# Fitting a nanobody to a DUF1244 protein

This site on a DUF1244 domain-containing protein from Erythrobacteraceae mixes oily methionine and leucine side chains with charged residues and exposed loop backbone. A binder has to cover the first kind of surface without stranding polar groups on the others.

Target sequence: MTTNAPDALDQLDDAVAAEAFRRLVRHLRHRHDAQNIELMGLAGFCRNCLADWIRDAGFEGDKLAARELIHGMPMDEWKSTRQAPATEEQLARMEASIAKNRVE

Starting nanobody: QVQLQESGGGLVQAGGSLRLSCAASGYTVSDDLNAWYRQAPGKEREFVAAIQEDGGTTYADSVKGRFTISRDNAKNTVYLQMNSLKPEDTAVYYCAAFIPRRPPFEAYWGQGTQVTVSS

Every structure and binding outcome here is computed, not measured. Numbering runs sequentially along each chain, rather than by an antibody scheme. Each trial alters the parent sequence, the best nanobody so far, and replacements carry forward only where stated.

## Trial 1: aspartate in place of Glu53, isoleucine in place of Phe105

Glu53 in CDR2 hydrogen-bonds to target Asn48, and Phe105 in CDR3 rests against target Asn101. What do smaller side chains do?

Prediction: The pair ranks far better, and both replacements carry forward. The pose shifts, bringing Asp53 to target Lys79 and Gln83. Ile105 settles among target Met40, Phe45, Cys49 and Ile98, a hydrophobic patch that plausibly suits it, though neither replacement can take sole credit.

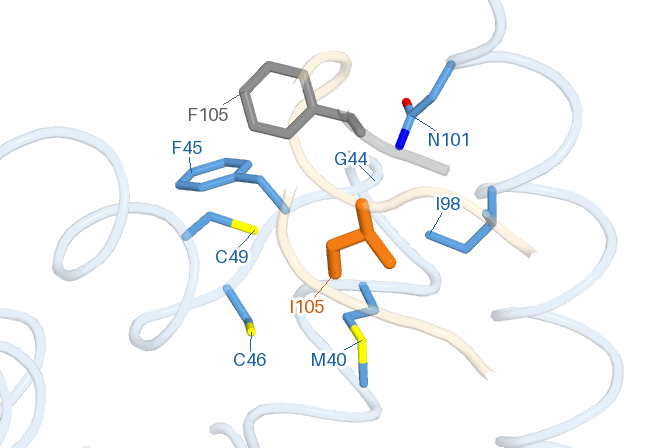
Isoleucine (orange) in place of Phe105 (gray, old binder laid onto the new pose), near target Met40, Cys49 and Ile98 (blue). Throughout, dashed lines are the polar contacts of just the one model drawn; the text goes by what most predictions agree on, which may be fewer bonds.

## Trial 2: tyrosine in place of Pro103

Pro103 in CDR3 touches target Asn101. How does an aromatic ring compare?

Prediction: It underperforms in silico. Tyr103 only grazes target Val103, while binder Pro104 loses its packing against target Phe45, Cys49 and Trp53, suggesting a displaced loop.

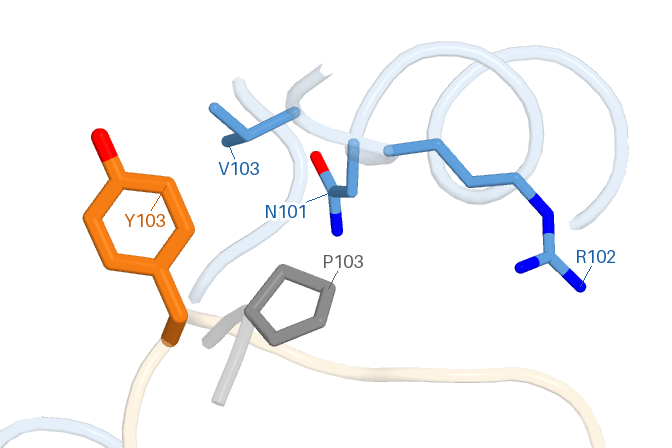
Tyrosine in place of Pro103, near target Asn101 and Val103.

## Trial 3: histidine in place of Ser30

Ser30 in CDR1 scarcely reaches target Lys79. Does size matter here?

Prediction: Predicted affinity holds about steady. Histidine is equally peripheral, which probably explains why.

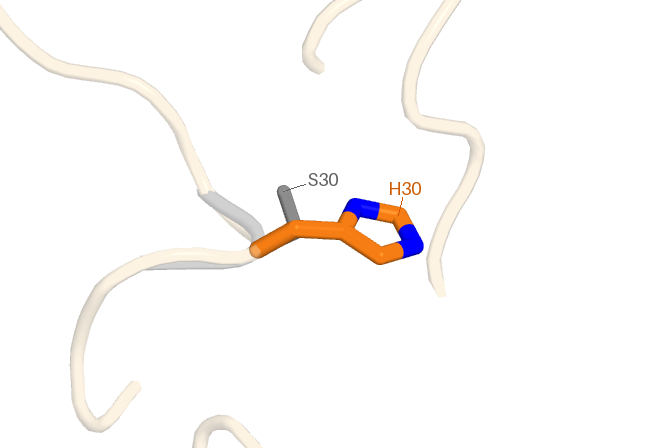
Histidine in place of Ser30, with no target residue close enough to draw.

## Trial 4: glycine in place of Pro104

Pro104 in CDR3 lies against target Phe45, Cys49, Trp53 and Asn101. What happens without its ring?

Prediction: Predicted affinity increases greatly, and glycine joins the parent sequence. Gly104 itself makes little contact, but the backbone of binder Arg101 gains a hydrogen bond to target Trp53, and that of binder Ile105 pairs with the backbone of target Gly44. Glycine's flexibility may permit these bonds, outweighing a lost salt bridge between binder Arg45 and target Glu95.

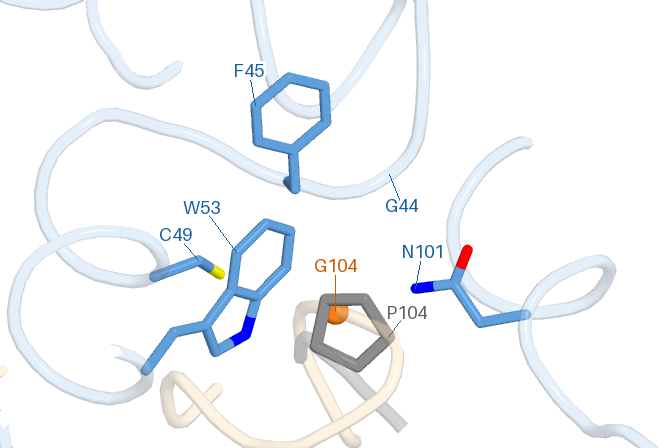
Glycine in place of Pro104, near target Gly44, Phe45 and Trp53.

## Trial 5: valine in place of Leu33, leucine in place of Pro100

Leu33 in CDR1 contacts target Leu91, and Pro100 in CDR3 contacts target Asn48 and Cys49. How do other nonpolar shapes fare?

Prediction: The variant ranks far worse. Val33 hardly reaches Leu91, and Leu100 keeps only Cys49. Looser packing or lost loop rigidity could be responsible.

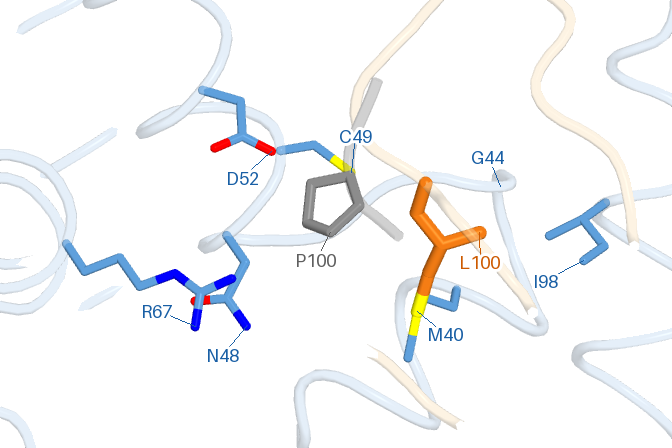
Leucine in place of Pro100, near target Asn48 and Cys49.

## Trial 6: valine in place of Gln52, glycine in place of Phe98

Gln52 in CDR2 hydrogen-bonds to the backbone of target Ala86, while Phe98 in CDR3 covers target Met94 and Ile98. What follows from shrinking both?

Prediction: Predicted affinity decreases sharply. No reliable pose emerges, so blaming the missing amide or ring remains a guess.

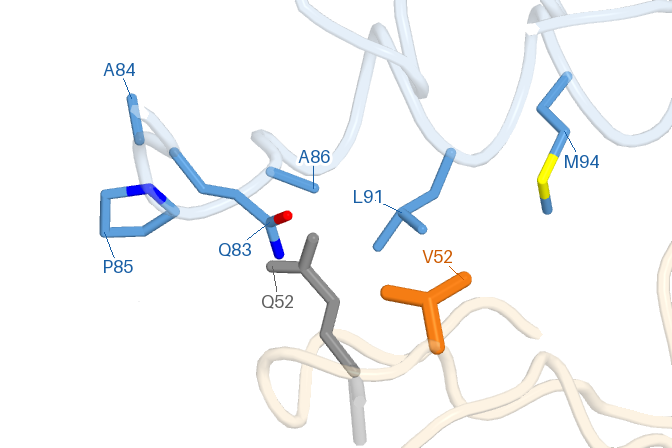
Valine in place of Gln52, near target Pro85 and Ala86.

## Trial 7: asparagine in place of Thr58, leucine in place of Ala107

Thr58 in CDR2 hydrogen-bonds to the target's Ala86 backbone and touches its Thr87, Glu88 and Leu91. Ala107 in CDR3 grazes target Ile98. What does extra bulk do?

Prediction: The pair is predicted to be strongly deleterious. Asn58 keeps only Leu91, Leu107 adds nothing, and binder Phe47 loses target Glu88 and Leu91. Disruption of this patch is a likely cause, though the replacements are not tested separately.

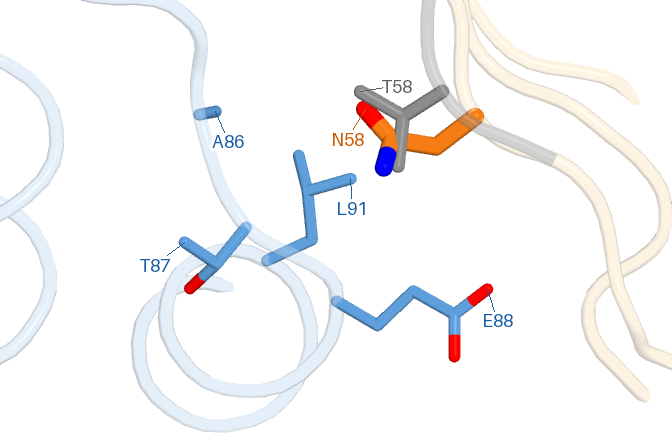
Asparagine in place of Thr58, near target Ala86 and Leu91.

## Trial 8: leucine in place of Ala50, methionine in place of Ala107

Ala50 in CDR2 sits against target Leu91, and Ala107 skims target Ile98. How do longer side chains fare?

Prediction: They rank worse. Met107 reaches target Glu95, but binder positions 33, 50 and 58 all lose Leu91, perhaps through crowding.

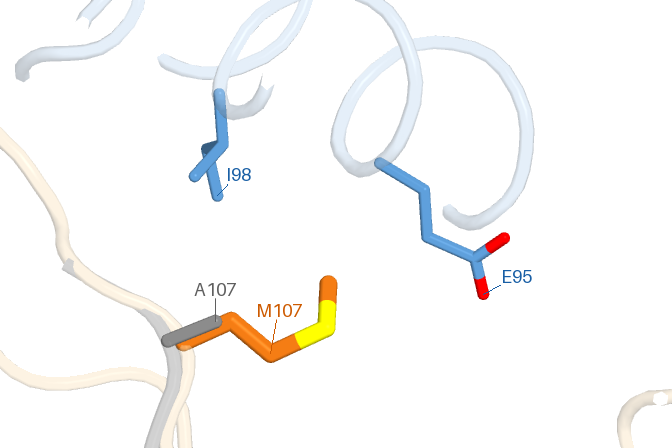
Methionine in place of Ala107, near target Glu95 and Ile98.

## Trial 9: histidine in place of Arg102

Binder Arg102 in CDR3 forms a salt bridge with target Asp56. How much does that count?

Prediction: The replacement is predicted to be neutral. His102 leans on target Trp53 instead, so the bridge appears replaceable.

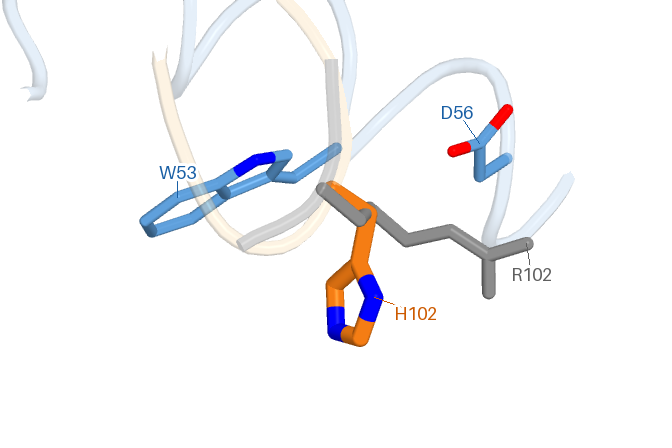
Histidine in place of binder Arg102, near target Trp53 and Asp56.

## Trial 10: tyrosine in place of Pro103

Pro103 still touches target Asn101, but its neighbor in the binder is now Gly104. What does tyrosine do here?

Prediction: It outperforms the parent sequence in silico and is kept. Tyr103 hydrogen-bonds to target Arg102 and lies against target Glu104. Binder Arg102 trades its salt bridge for a backbone hydrogen bond to target Trp53. The contrast with trial 2 suggests that Gly104 lets the loop profit from losing this proline.

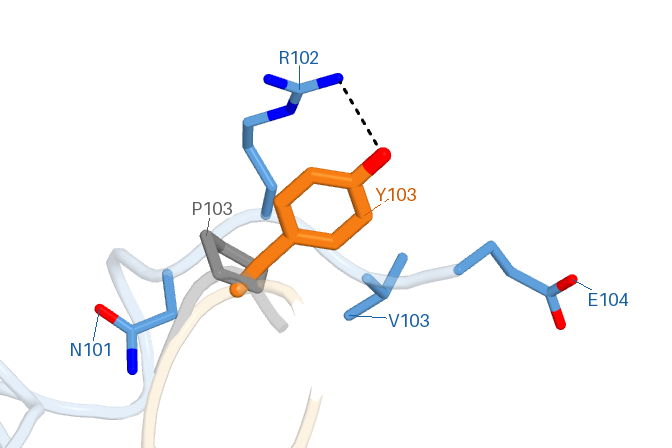
Tyrosine in place of Pro103, near target Arg102 and Glu104.

## Trial 11: threonine in place of Phe98

Phe98 spans target Met94 and Ile98. How does a small polar residue compare?

Prediction: Predicted affinity decreases. Thr98 retains only Met94, and binder Tyr37 and Tyr103 also lose contacts. This nonpolar surface probably needs a broader side chain.

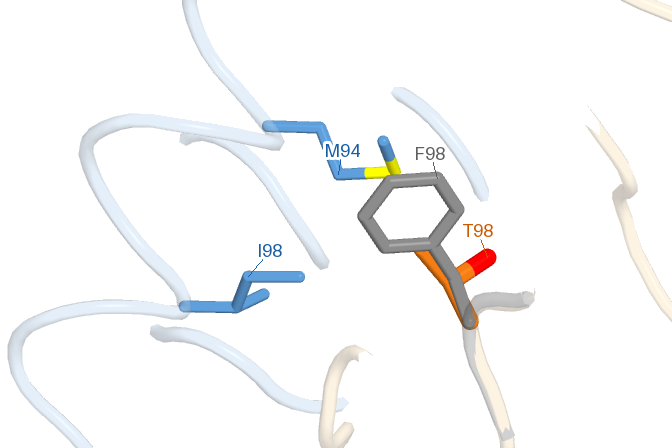
Threonine in place of Phe98, near target Met94 and Ile98.

## Trial 12: glutamate in place of Tyr103

Tyr103 engages target Arg102 and Glu104. What does a negative charge do?

Prediction: The ranking hardly moves. Glu103 touches target Val103 instead, suggesting that tyrosine's particular contacts matter less than the absence of proline.

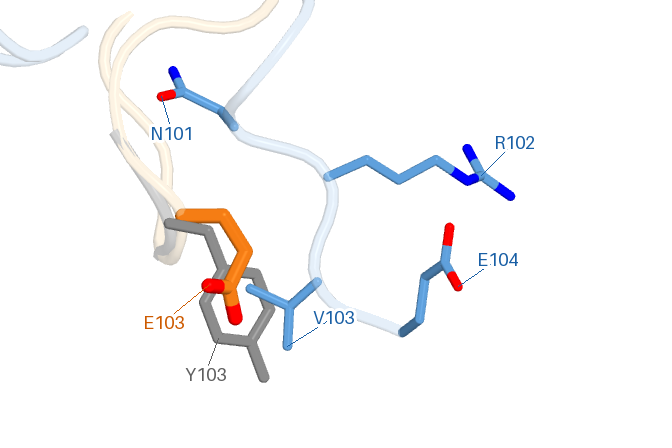
Glutamate in place of Tyr103, near target Arg102 and Val103.

## Trial 13: phenylalanine in place of Tyr103

Tyr103 hydrogen-bonds to target Arg102. Does its hydroxyl matter?

Prediction: The two perform alike in silico. Phe103 keeps the packing without the hydrogen bond, which seems dispensable.

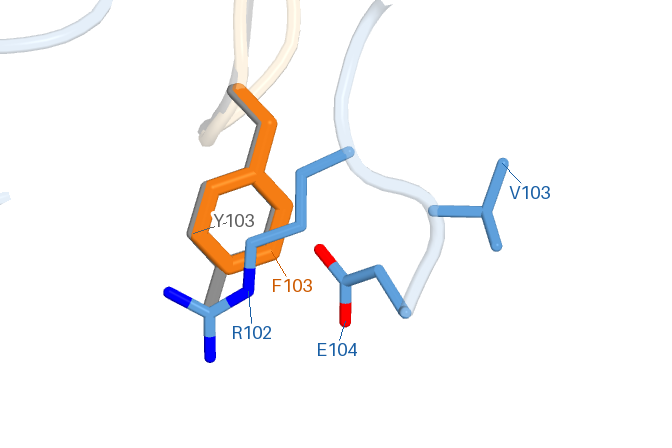
Phenylalanine in place of Tyr103, near target Arg102 and Glu104.

## Trial 14: asparagine in place of Asp54

Asp54 in CDR2 touches target Lys79 and hydrogen-bonds to target Gln83. What if its charge goes?

Prediction: Predicted affinity is essentially unchanged. Asn54 touches both without the hydrogen bond, so neither bond nor charge looks essential.

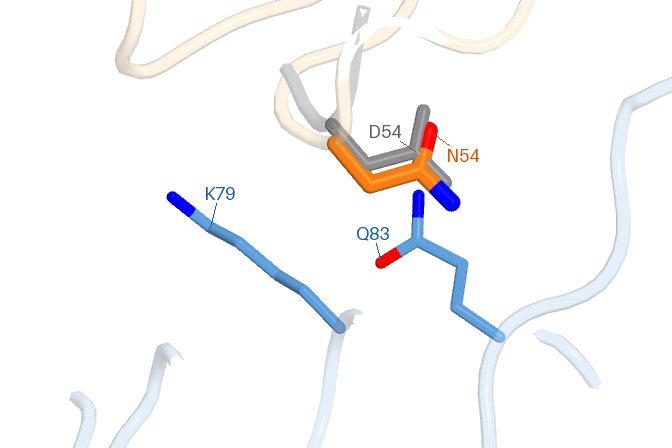
Asparagine in place of Asp54, near target Lys79 and Gln83.

## Trial 15: glutamate in place of Asp32, phenylalanine in place of Tyr103

Asp32 in CDR1 forms a salt bridge with target Arg67, while Tyr103 meets target Arg102 and Glu104. How do two conservative replacements combine?

Prediction: They rank about level with the parent sequence. Glu32 adds a bridge to target Lys63, and Phe103 moves to target Val103. Competition from water may limit the extra bridge's value.

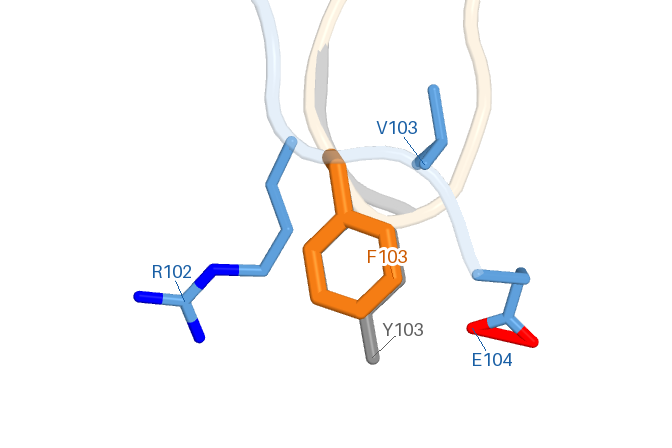
Phenylalanine in place of Tyr103, near target Val103 and Glu104.

## Trial 16: arginine in place of Ile105

Ile105 nestles among target Met40, Cys49 and Ile98. How does a long, charged side chain fare?

Prediction: It underperforms by a wide margin in silico. Arg105 keeps the same contacts, so these do not explain the drop, although binder Tyr103 loses its packing. The likely cost is placing a charge in nonpolar surroundings.

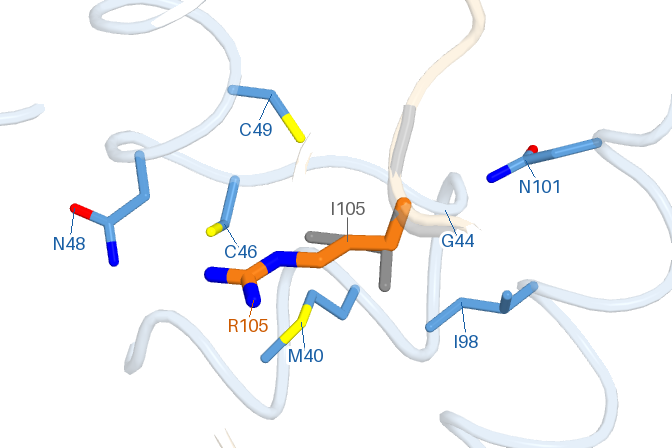
Arginine in place of Ile105, near target Met40, Cys49 and Ile98.

## Trial 17: leucine in place of Asp53

Asp53 touches target Lys79 and hydrogen-bonds to target Gln83. What does a nonpolar residue of similar shape do?

Prediction: The replacement is predicted to be deleterious. Leu53 still touches Lys79 but cannot make the hydrogen bond or complement the lysine's charge, which probably accounts for the loss.

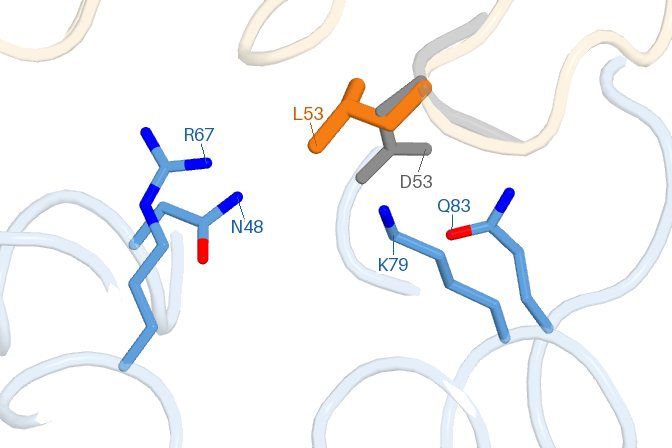
Leucine in place of Asp53, near target Lys79 and Gln83.

## Trial 18: isoleucine in place of Leu33, glutamate in place of Arg102

Leu33 contacts target Leu91, and the backbone of binder Arg102 hydrogen-bonds to target Trp53. What do an isomer and a charge reversal do?

Prediction: Together they are predicted to be neutral. Ile33 switches to target Met40, possibly an even trade, and Glu102 keeps the backbone bond, which needs no particular side chain.

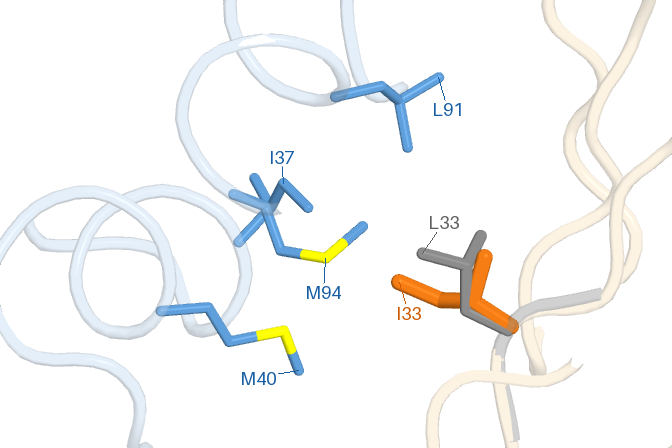
Isoleucine in place of Leu33, near target Met40 and Leu91.

## The best design and what this target wants

The best design carries Asp53, Tyr103, Gly104 and Ile105. It ranks far better than the start, with a confidently predicted interface.

Final sequence: QVQLQESGGGLVQAGGSLRLSCAASGYTVSDDLNAWYRQAPGKEREFVAAIQDDGGTTYADSVKGRFTISRDNAKNTVYLQMNSLKPEDTAVYYCAAFIPRRYGIEAYWGQGTQVTVSS

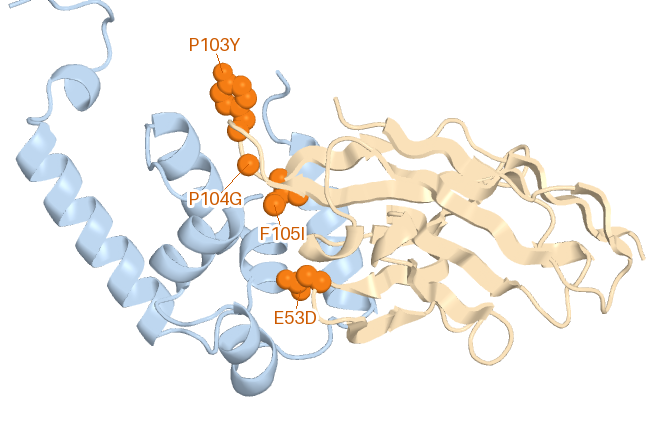
The final complex, with the target pale blue, the binder pale orange and side chains that differ from the start as orange spheres.

The predictions favor a nonpolar center: binder Ile105 against target Met40, Cys49 and Ile98, and a large hydrophobic residue like Phe98 over target Met94 and Ile98. Around target Leu91 they favor keeping binder Leu33, Phe47, Ala50 and Thr58, although that evidence comes from contacts and paired replacements.

In CDR3, they favor glycine at 104, apparently to allow backbone hydrogen bonds. With it present, tyrosine, phenylalanine and glutamate serve about equally at 103. Facing target Lys79 and Gln83, binder position 53 is best served by aspartate, while positions 30, 54 and 102 tolerate the replacements tried. The choices to avoid are arginine at 105, a small residue at 98, leucine at 53 and proline at 104.